Researcher: A target phenylalanine, touched by both helices of a 66-residue minibinder, marks this site on a DUF4345 domain-containing protein from Flavobacteriaceae.

The target is: MTKYNIHLWISIPIVFSAGLSYGFYPNSFLEIQPETLDESNFNKAIMGLYFGFVTLWTFGVFMKSFYKPALISHVCFMLPMALGRLLSIILDGVPSDLYIYGTIGELALGVYGIWVLKSIASQ

The starting binder is: MHFSPEQRIAQLLQLAFPVIAILKDVDDAGKDDDDSKFVKSHLKFQLSVIDNQLKIQIERAREEHQ

Predicted structure:
């Protein structure tokens, strides 16, 4: 674990857990209530997409050939999500503390990812 | 809590962005090794899942406004 991949290490267990919550525990952990089979299918598709990113980031941590794709996907995952949450704060109002902390975490991880990308480009 | 089709569309678009960004990066690099082929295949599959779900949610959004 280095300063150039610690943000991937942090994100892997968090996003894996979020994916599991979508697929198997949406009501308990995310307060999402799927009422139809199609809604359950959607939630499991989201879980699959999250696992896809976790897989790529895990390969990026352990295998050099996957490192740059992992870095790019991580930034492109975290920053748009953080910016979307910030937009919601502006348009809809201030959410509960957990969502504020989630927004800060996503922003911090995304900005850190930009710094890493710039750092490796100058080498 | 129940998510609207519009909220699901927004979530799908957020997930599409990193997929498209990687596909562009891999294409720009021009590599044709086995690892690049795996990444492309994996990401194209993810994009097809997103596309299928987008079509479903767009149709549901139309039905809810009738």
């Amino acid at each position: 674990m280095t300063k150039y991949n610690i943000h991937l290490w942090i994100s892997i267990p968090i996003v894996f857990s979020a994916g599991l919550s979508y697929g198997f525990y949406p009501n308990s952990f995310l307060e999402i209530q799927p009422e139809t089979l199609d809604e359950s299918n959607f939630n499991k598709a989201i879980m699959g997409l999250y696992f896809g990113f976790v897989t790529l980031w895990t390969f990026g941590v352990f295998m050099k050939s996957f490192y740059k794709p992992a870095l790019i996907s991580h930034v492109c995952f975290m920053l748009p999500m953080a910016l979307g949450r910030l937009l919601s704060i502006i348009l809809d109002g201030v959410p509960s503390d957990l969502y504020i902390y989630g927004t800060i975490g996503e922003l911090a991880l995304g900005v850190y990812g930009i710094w890493v990308l710039k750092s490796i480009a100058s080498q | 809590m129940h998510f609207s089709p519009e909220q699901r569309i927004a979530q799908l678009l957020q997930l599409a962005f990193p997929v498209i960004a990687i596909l562009k990066d891999v294409d720009d690099a021009g590599k044709d090794d086995d690892d690049s082929k795996f990444v492309k295949s994996h990401l194209k599959f993810q994009l097809s899942v997103i596309d299928n779900q987008l079509k479903i949610q767009i149709e549901r959004a139309r039905e809810e406004h009738q």

Modeller: That residue is the target's F42. Every structure and change in binding here is predicted rather than measured.

Researcher: What's the binding verdict on Q to G at position 53 of the binder?

Modeller: Unfavorable: much weaker predicted binding. Q53, in the second helix, hydrogen-bonds to target N41 and rests against F42 and A45. Glycine has no side chain to do either and may loosen the helix, though the variant cannot be placed reliably on the target.

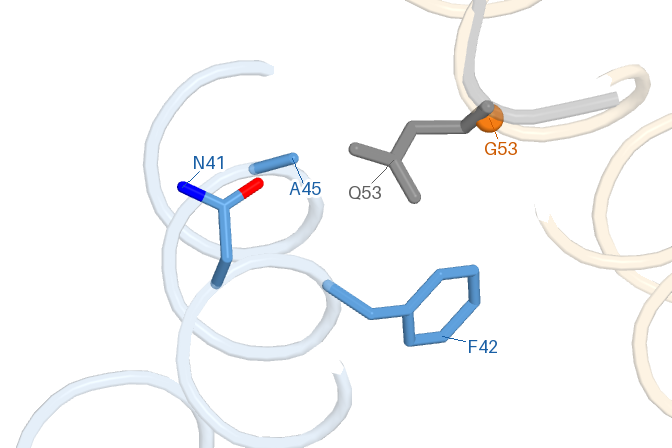
Q to G at position 53, overlaid on the earlier pose, with the old side chain gray, the new residue orange and target N41, F42 and A45 blue. Only one of the repeated predictions is pictured each time, with dashes for its possible hydrogen bonds; the text follows the consensus of the predictions, so the two can differ.

Researcher: Is the interaction likely to be reinforced by Q to L at position 46?

Modeller: Yes, likely reinforced, and this variant becomes the current lead. Leucine gives up a hydrogen bond to the backbone of target L49 but still lies against L49 and G52. This nonpolar patch probably suits a hydrocarbon better than an amide, which is costly to remove from water.

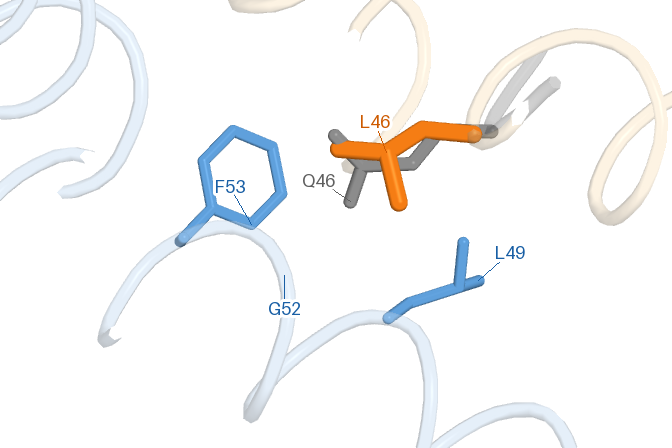
Q to L at position 46, beside target L49, G52 and F53.

Researcher: Is V to I at position 39 tolerated without loss of affinity?

Modeller: Yes, and predicted affinity even improves, so I39 joins L46 in the current lead. Both side chains touch target F66, and the larger isoleucine may fill the space better. Elsewhere, binder H2 gains contact with target E35, while binder D25 loses target K68 and I72.

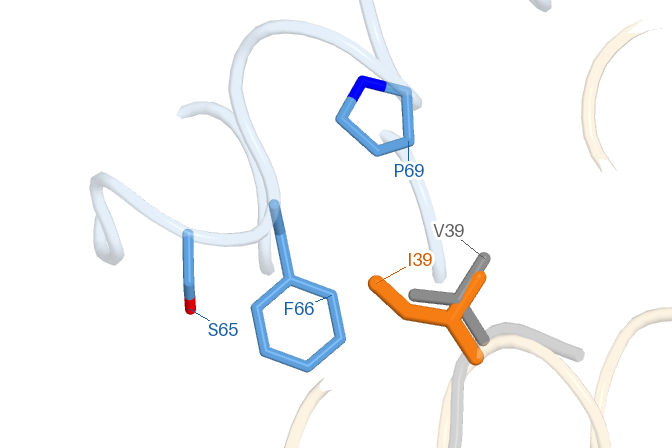
V to I at position 39, beside target S65, F66 and P69.

Researcher: If the binder carried L to F at position 15, would binding get stronger?

Modeller: No, it is predicted to weaken instead. L15, in the first helix, sits against target L49, Y50 and F77. The ring also reaches F53 and M81, but binder F17 loses target C76 and P80, and binder P18 loses target F53. The added bulk seems to disturb its neighbors.

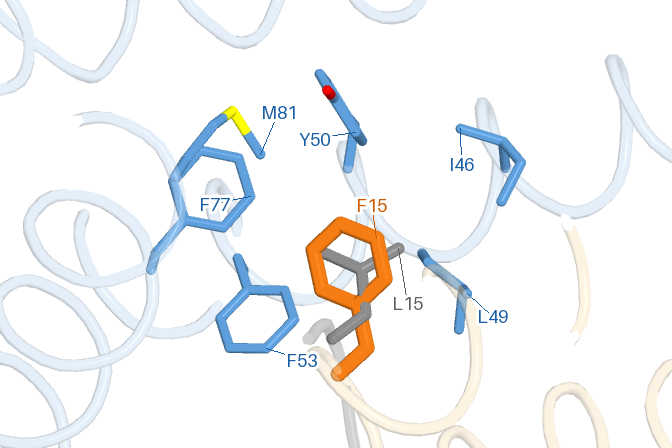
L to F at position 15, among target I46, L49, Y50, F53, F77 and M81.

Researcher: Would ordering P to N at position 18 give me a better binder?

Modeller: No, a worse one, by prediction. Asparagine keeps proline's contacts with target F53, S73 and C76 and adds hydrogen bonds to S73, while binder F17 loses target P80. Those bonds may not repay the cost of burying a polar group.

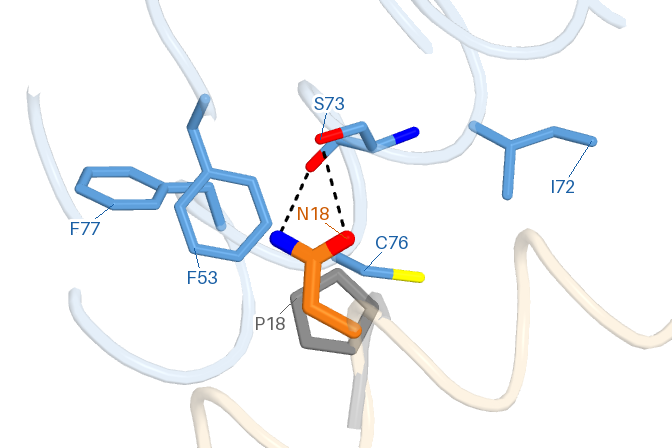
P to N at position 18, near target F53, S73 and C76.

Researcher: Is the version with R to K at position 8 better than the current lead?

Modeller: No, they're predicted to be on par, so R8 stays. Lysine keeps target F42 but drops arginine's salt bridge to E39. Binder D25 regains its salt bridge to target K68, which might compensate.

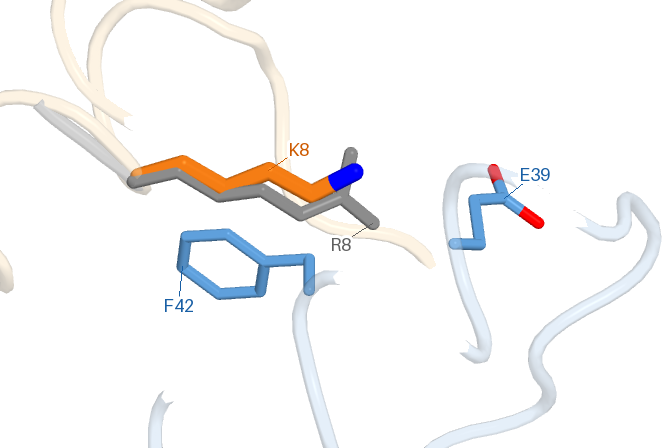
R to K at position 8, beside target E39 and F42.

Researcher: What's the verdict on Q to V at position 53?

Modeller: Unfavorable: much weaker computed binding. Valine still touches target F42 but loses A45 and the hydrogen bond to N41. Together with the glycine variant, this suggests that glutamine's reach and polar tip matter here.

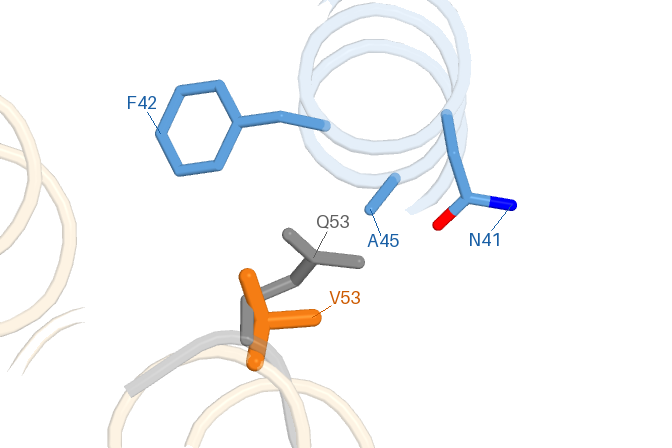
Q to V at position 53, beside target N41, F42 and A45.

Researcher: Is the interaction likely to be reinforced by I to M at position 22 with F to Y at position 38?

Modeller: No, likely undermined. Methionine keeps target P69 and S73 and adds I72, while tyrosine keeps phenylalanine's partners, target F59 and F66. These contacts don't explain the decline, and this variant alone cannot separate the mutations.

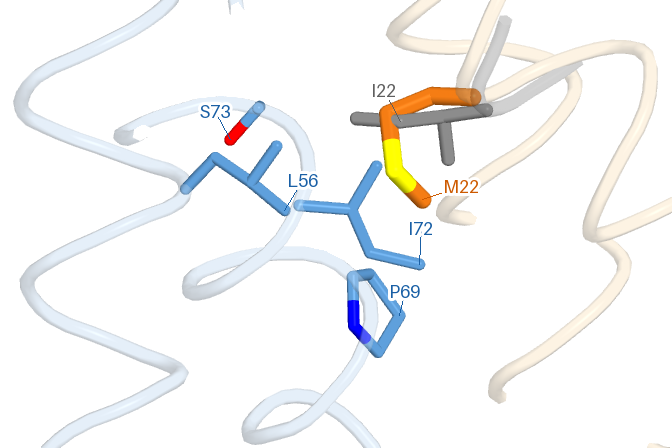
I to M at position 22, near target L56, P69, I72 and S73.

Researcher: Is L to Y at position 15, with I to V at position 50, tolerated without loss of affinity?

Modeller: No, predicted affinity falls. Tyrosine keeps leucine's partners, adds target I46 and M81 and hydrogen-bonds to Y50, but binder Q11 loses target I46. Valine, like isoleucine, touches target L49. Crowding at position 15 is plausible, though the smaller valine could contribute.

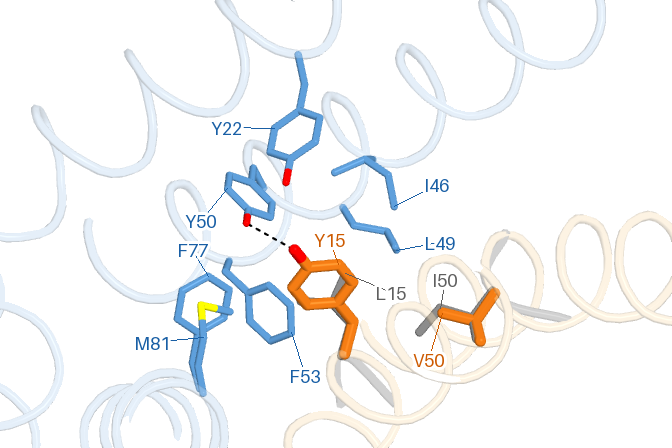
L to Y at position 15 and I to V at position 50, near target I46, L49, Y50, F77 and M81.

Researcher: If the binder carried L to Y at position 15 and V to W at position 19, would binding get stronger?

Modeller: No, it is expected to weaken sharply. In the current lead, L15 meets target L49, Y50 and F77, and binder V19 meets target F53. The variant has no dependable bound arrangement. Large rings a helical turn apart may be more than this surface accommodates.

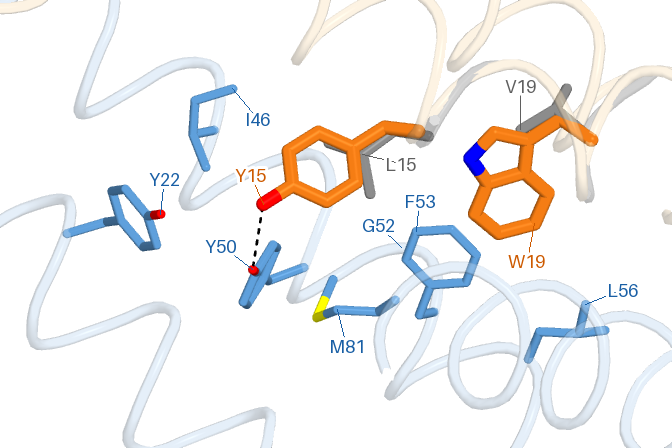
L to Y at position 15 and V to W at position 19, with target I46, Y50, F53 and L56.

Researcher: Would ordering just V to F at position 19 give me a better binder?

Modeller: No, a worse one in the predictions. Phenylalanine touches target F53 as valine does, and contacts even appear elsewhere, including binder H42 with target L56. The contacts leave the loss unexplained, although the ring may fit awkwardly.

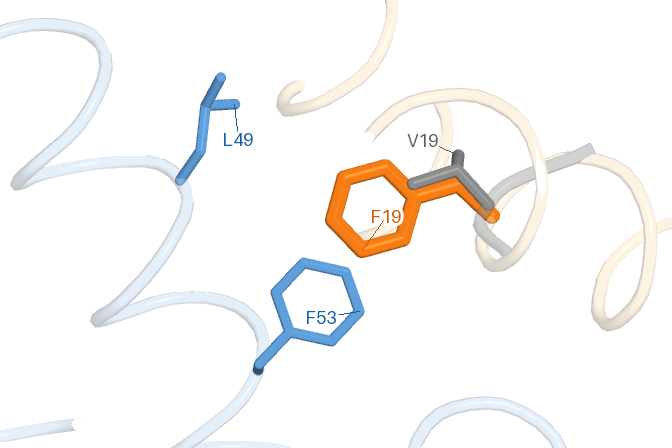
V to F at position 19, beside target L49 and F53.

Researcher: Is the version with only F to Y at position 38 better than the current lead?

Modeller: No, they're modelled as on par, and F38 stays. Either ring lies against target F59 and F66, so the hydroxyl seems harmless. That points to methionine at position 22 as the likelier problem in the earlier pair.

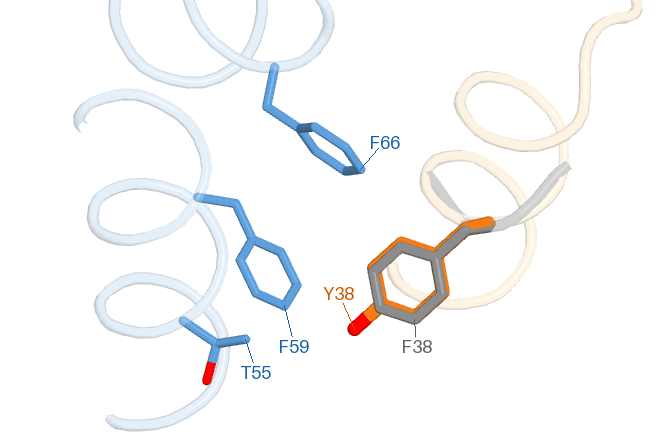
F to Y at position 38, beside target T55, F59 and F66.

Researcher: What's the verdict on M to Q at position 1 with I to T at position 22?

Modeller: Favorable: much stronger predicted binding, and both mutations enter the current lead. Position 1, in the opening loop, keeps its backbone hydrogen bonds to target E31 and Q33. Threonine retains target P69 and S73 and adds a hydrogen bond to the S73 backbone. Binder P18 also gains target F77, and binder D25 recovers target K68 and I72. A compact side chain offering a hydroxyl could explain the gain, but neither mutation is isolated.

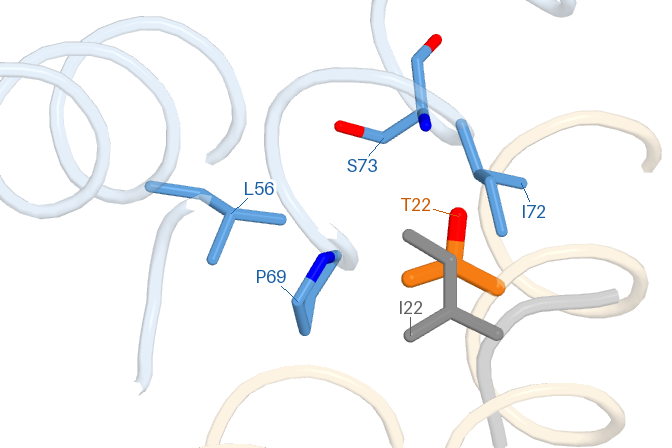
I to T at position 22, near target L56, P69, I72 and S73.

Researcher: Is the interaction likely to be reinforced by Q to T at position 1?

Modeller: No, likely left as is, so Q1 stays. The backbone still pairs with target Q33 but lets go of E31, apparently at little cost.

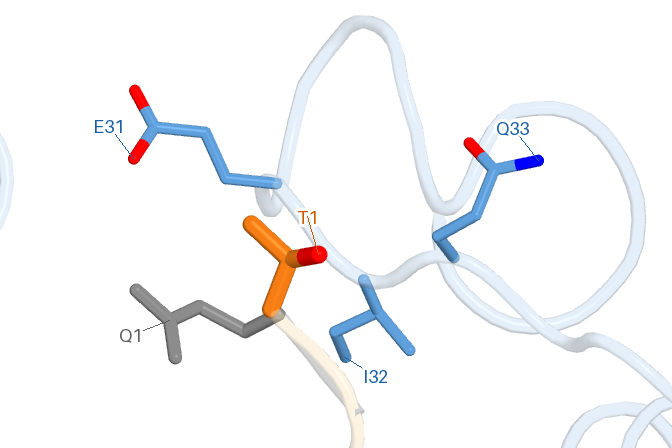
Q to T at position 1, beside target E31, I32 and Q33.

Researcher: Is L to E at position 15, with D to R at position 35, tolerated without loss of affinity?

Modeller: No, predicted affinity drops steeply. The binder shifts, with glutamate leaving leucine's hydrophobic patch for target Y25, N27 and S28. Binder D35 hydrogen-bonds to target S65 and touches F66, whereas arginine finds no lasting partner. The cost of burying a charge at position 15 may drive the shift, but either mutation could contribute.

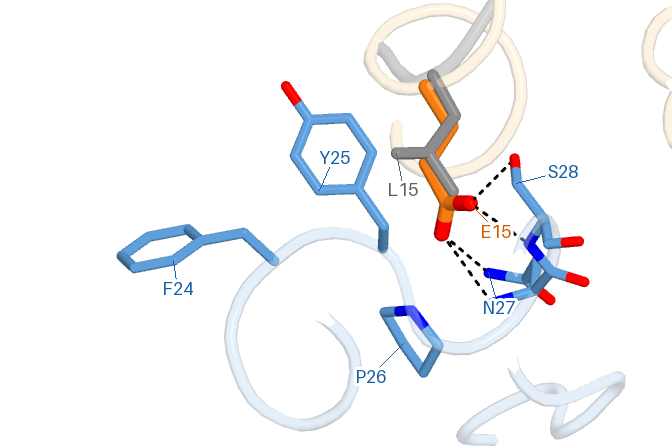
L to E at position 15, with the old binder overlaid on the new pose, near target Y25, N27 and S28.

Researcher: If the binder carried L to Y at position 12 and Q to R at position 14, would binding get stronger?

Modeller: No, modelled binding weakens. Tyrosine extends beyond target F42 to A45, I46 and L49, and arginine trades target M81 for a hydrogen bond to Y50. Meanwhile, binder Q11 loses target Y22 and I46, and binder Q53 loses target F42. The larger pair may displace useful contacts.

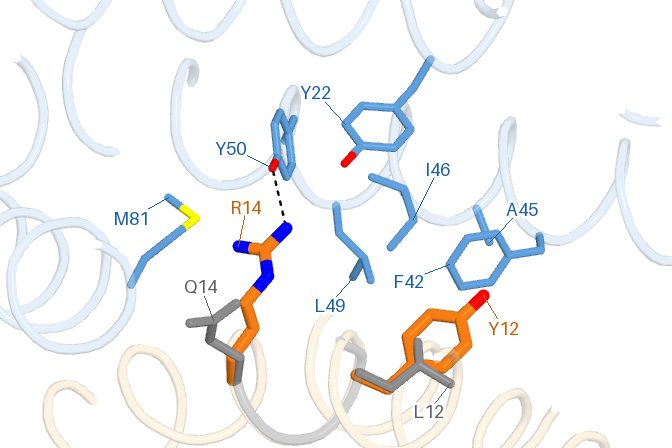
L to Y at position 12 and Q to R at position 14, near target Y22, F42, I46, Y50 and M81.

Researcher: Would ordering Q to M at position 14 give me a better binder?

Modeller: No, an equivalent one is expected, so Q14 stays. Its contact moves from target M81 to neighboring P80, seemingly an even trade.

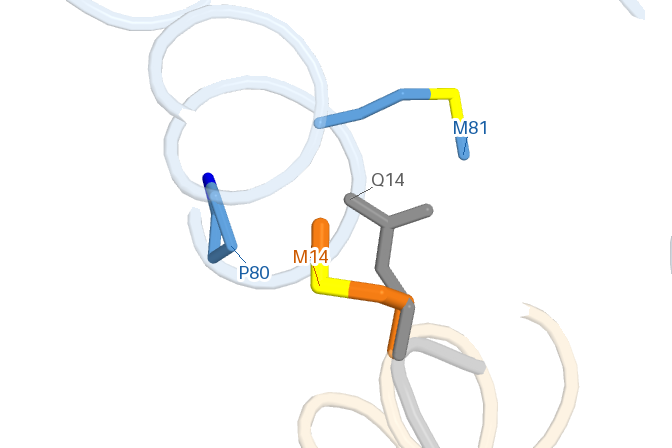
Q to M at position 14, beside target P80 and M81.

Researcher: Is the version with Q to N at position 1 better than the current lead?

Modeller: No, they're predicted to be on par, and Q1 remains. Both pair with target E31 and Q33 through the backbone, which probably makes the side chain unimportant. That hints that T22 supplies most of the earlier gain.

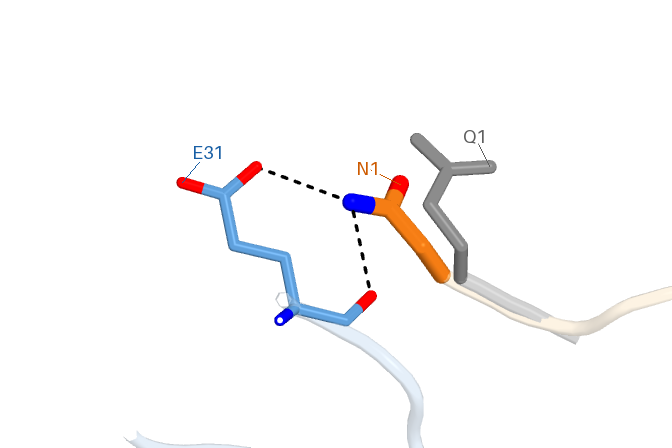
Q to N at position 1, beside target E31.

Researcher: Which design comes out best overall?

Modeller: The one carrying Q1, T22, I39 and L46, which has a confidently modelled interface and far better predicted binding than the start: QHFSPEQRIAQLLQLAFPVIATLKDVDDAGKDDDDSKFIKSHLKFLLSVIDNQLKIQIERAREEHQ

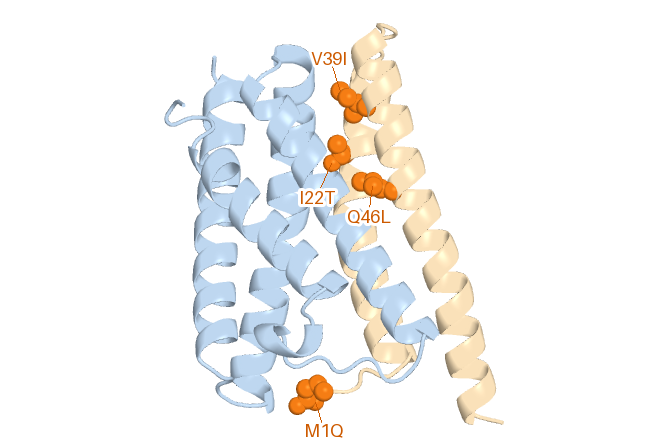
The whole final complex, with the target pale blue, the binder pale orange and side chains that differ from the start as orange spheres.

Researcher: What does this target want from a binder?

Modeller: The predictions favor moderately sized nonpolar side chains along its hydrophobic helices: binder L15 against target L49, Y50 and F77, binder P18 and V19 against target F53, binder I39 against target F66, and binder L46 against target L49 and G52. They favor polar groups in particular places, with binder Q53 reaching target N41 and, probably, binder T22 bonding to the backbone of target S73. Binder positions 1, 8, 14 and 38 allow some variation.

They disfavor aromatic rings at positions 15 and 19, asparagine at 18 and a shortened side chain at 53. Methionine at 22, a charge at 15, arginine at 35 and enlarging 12 and 14 together also look risky, though that evidence comes from paired mutations. Extra contacts alone do not ensure stronger predicted binding, especially when neighboring residues lose theirs.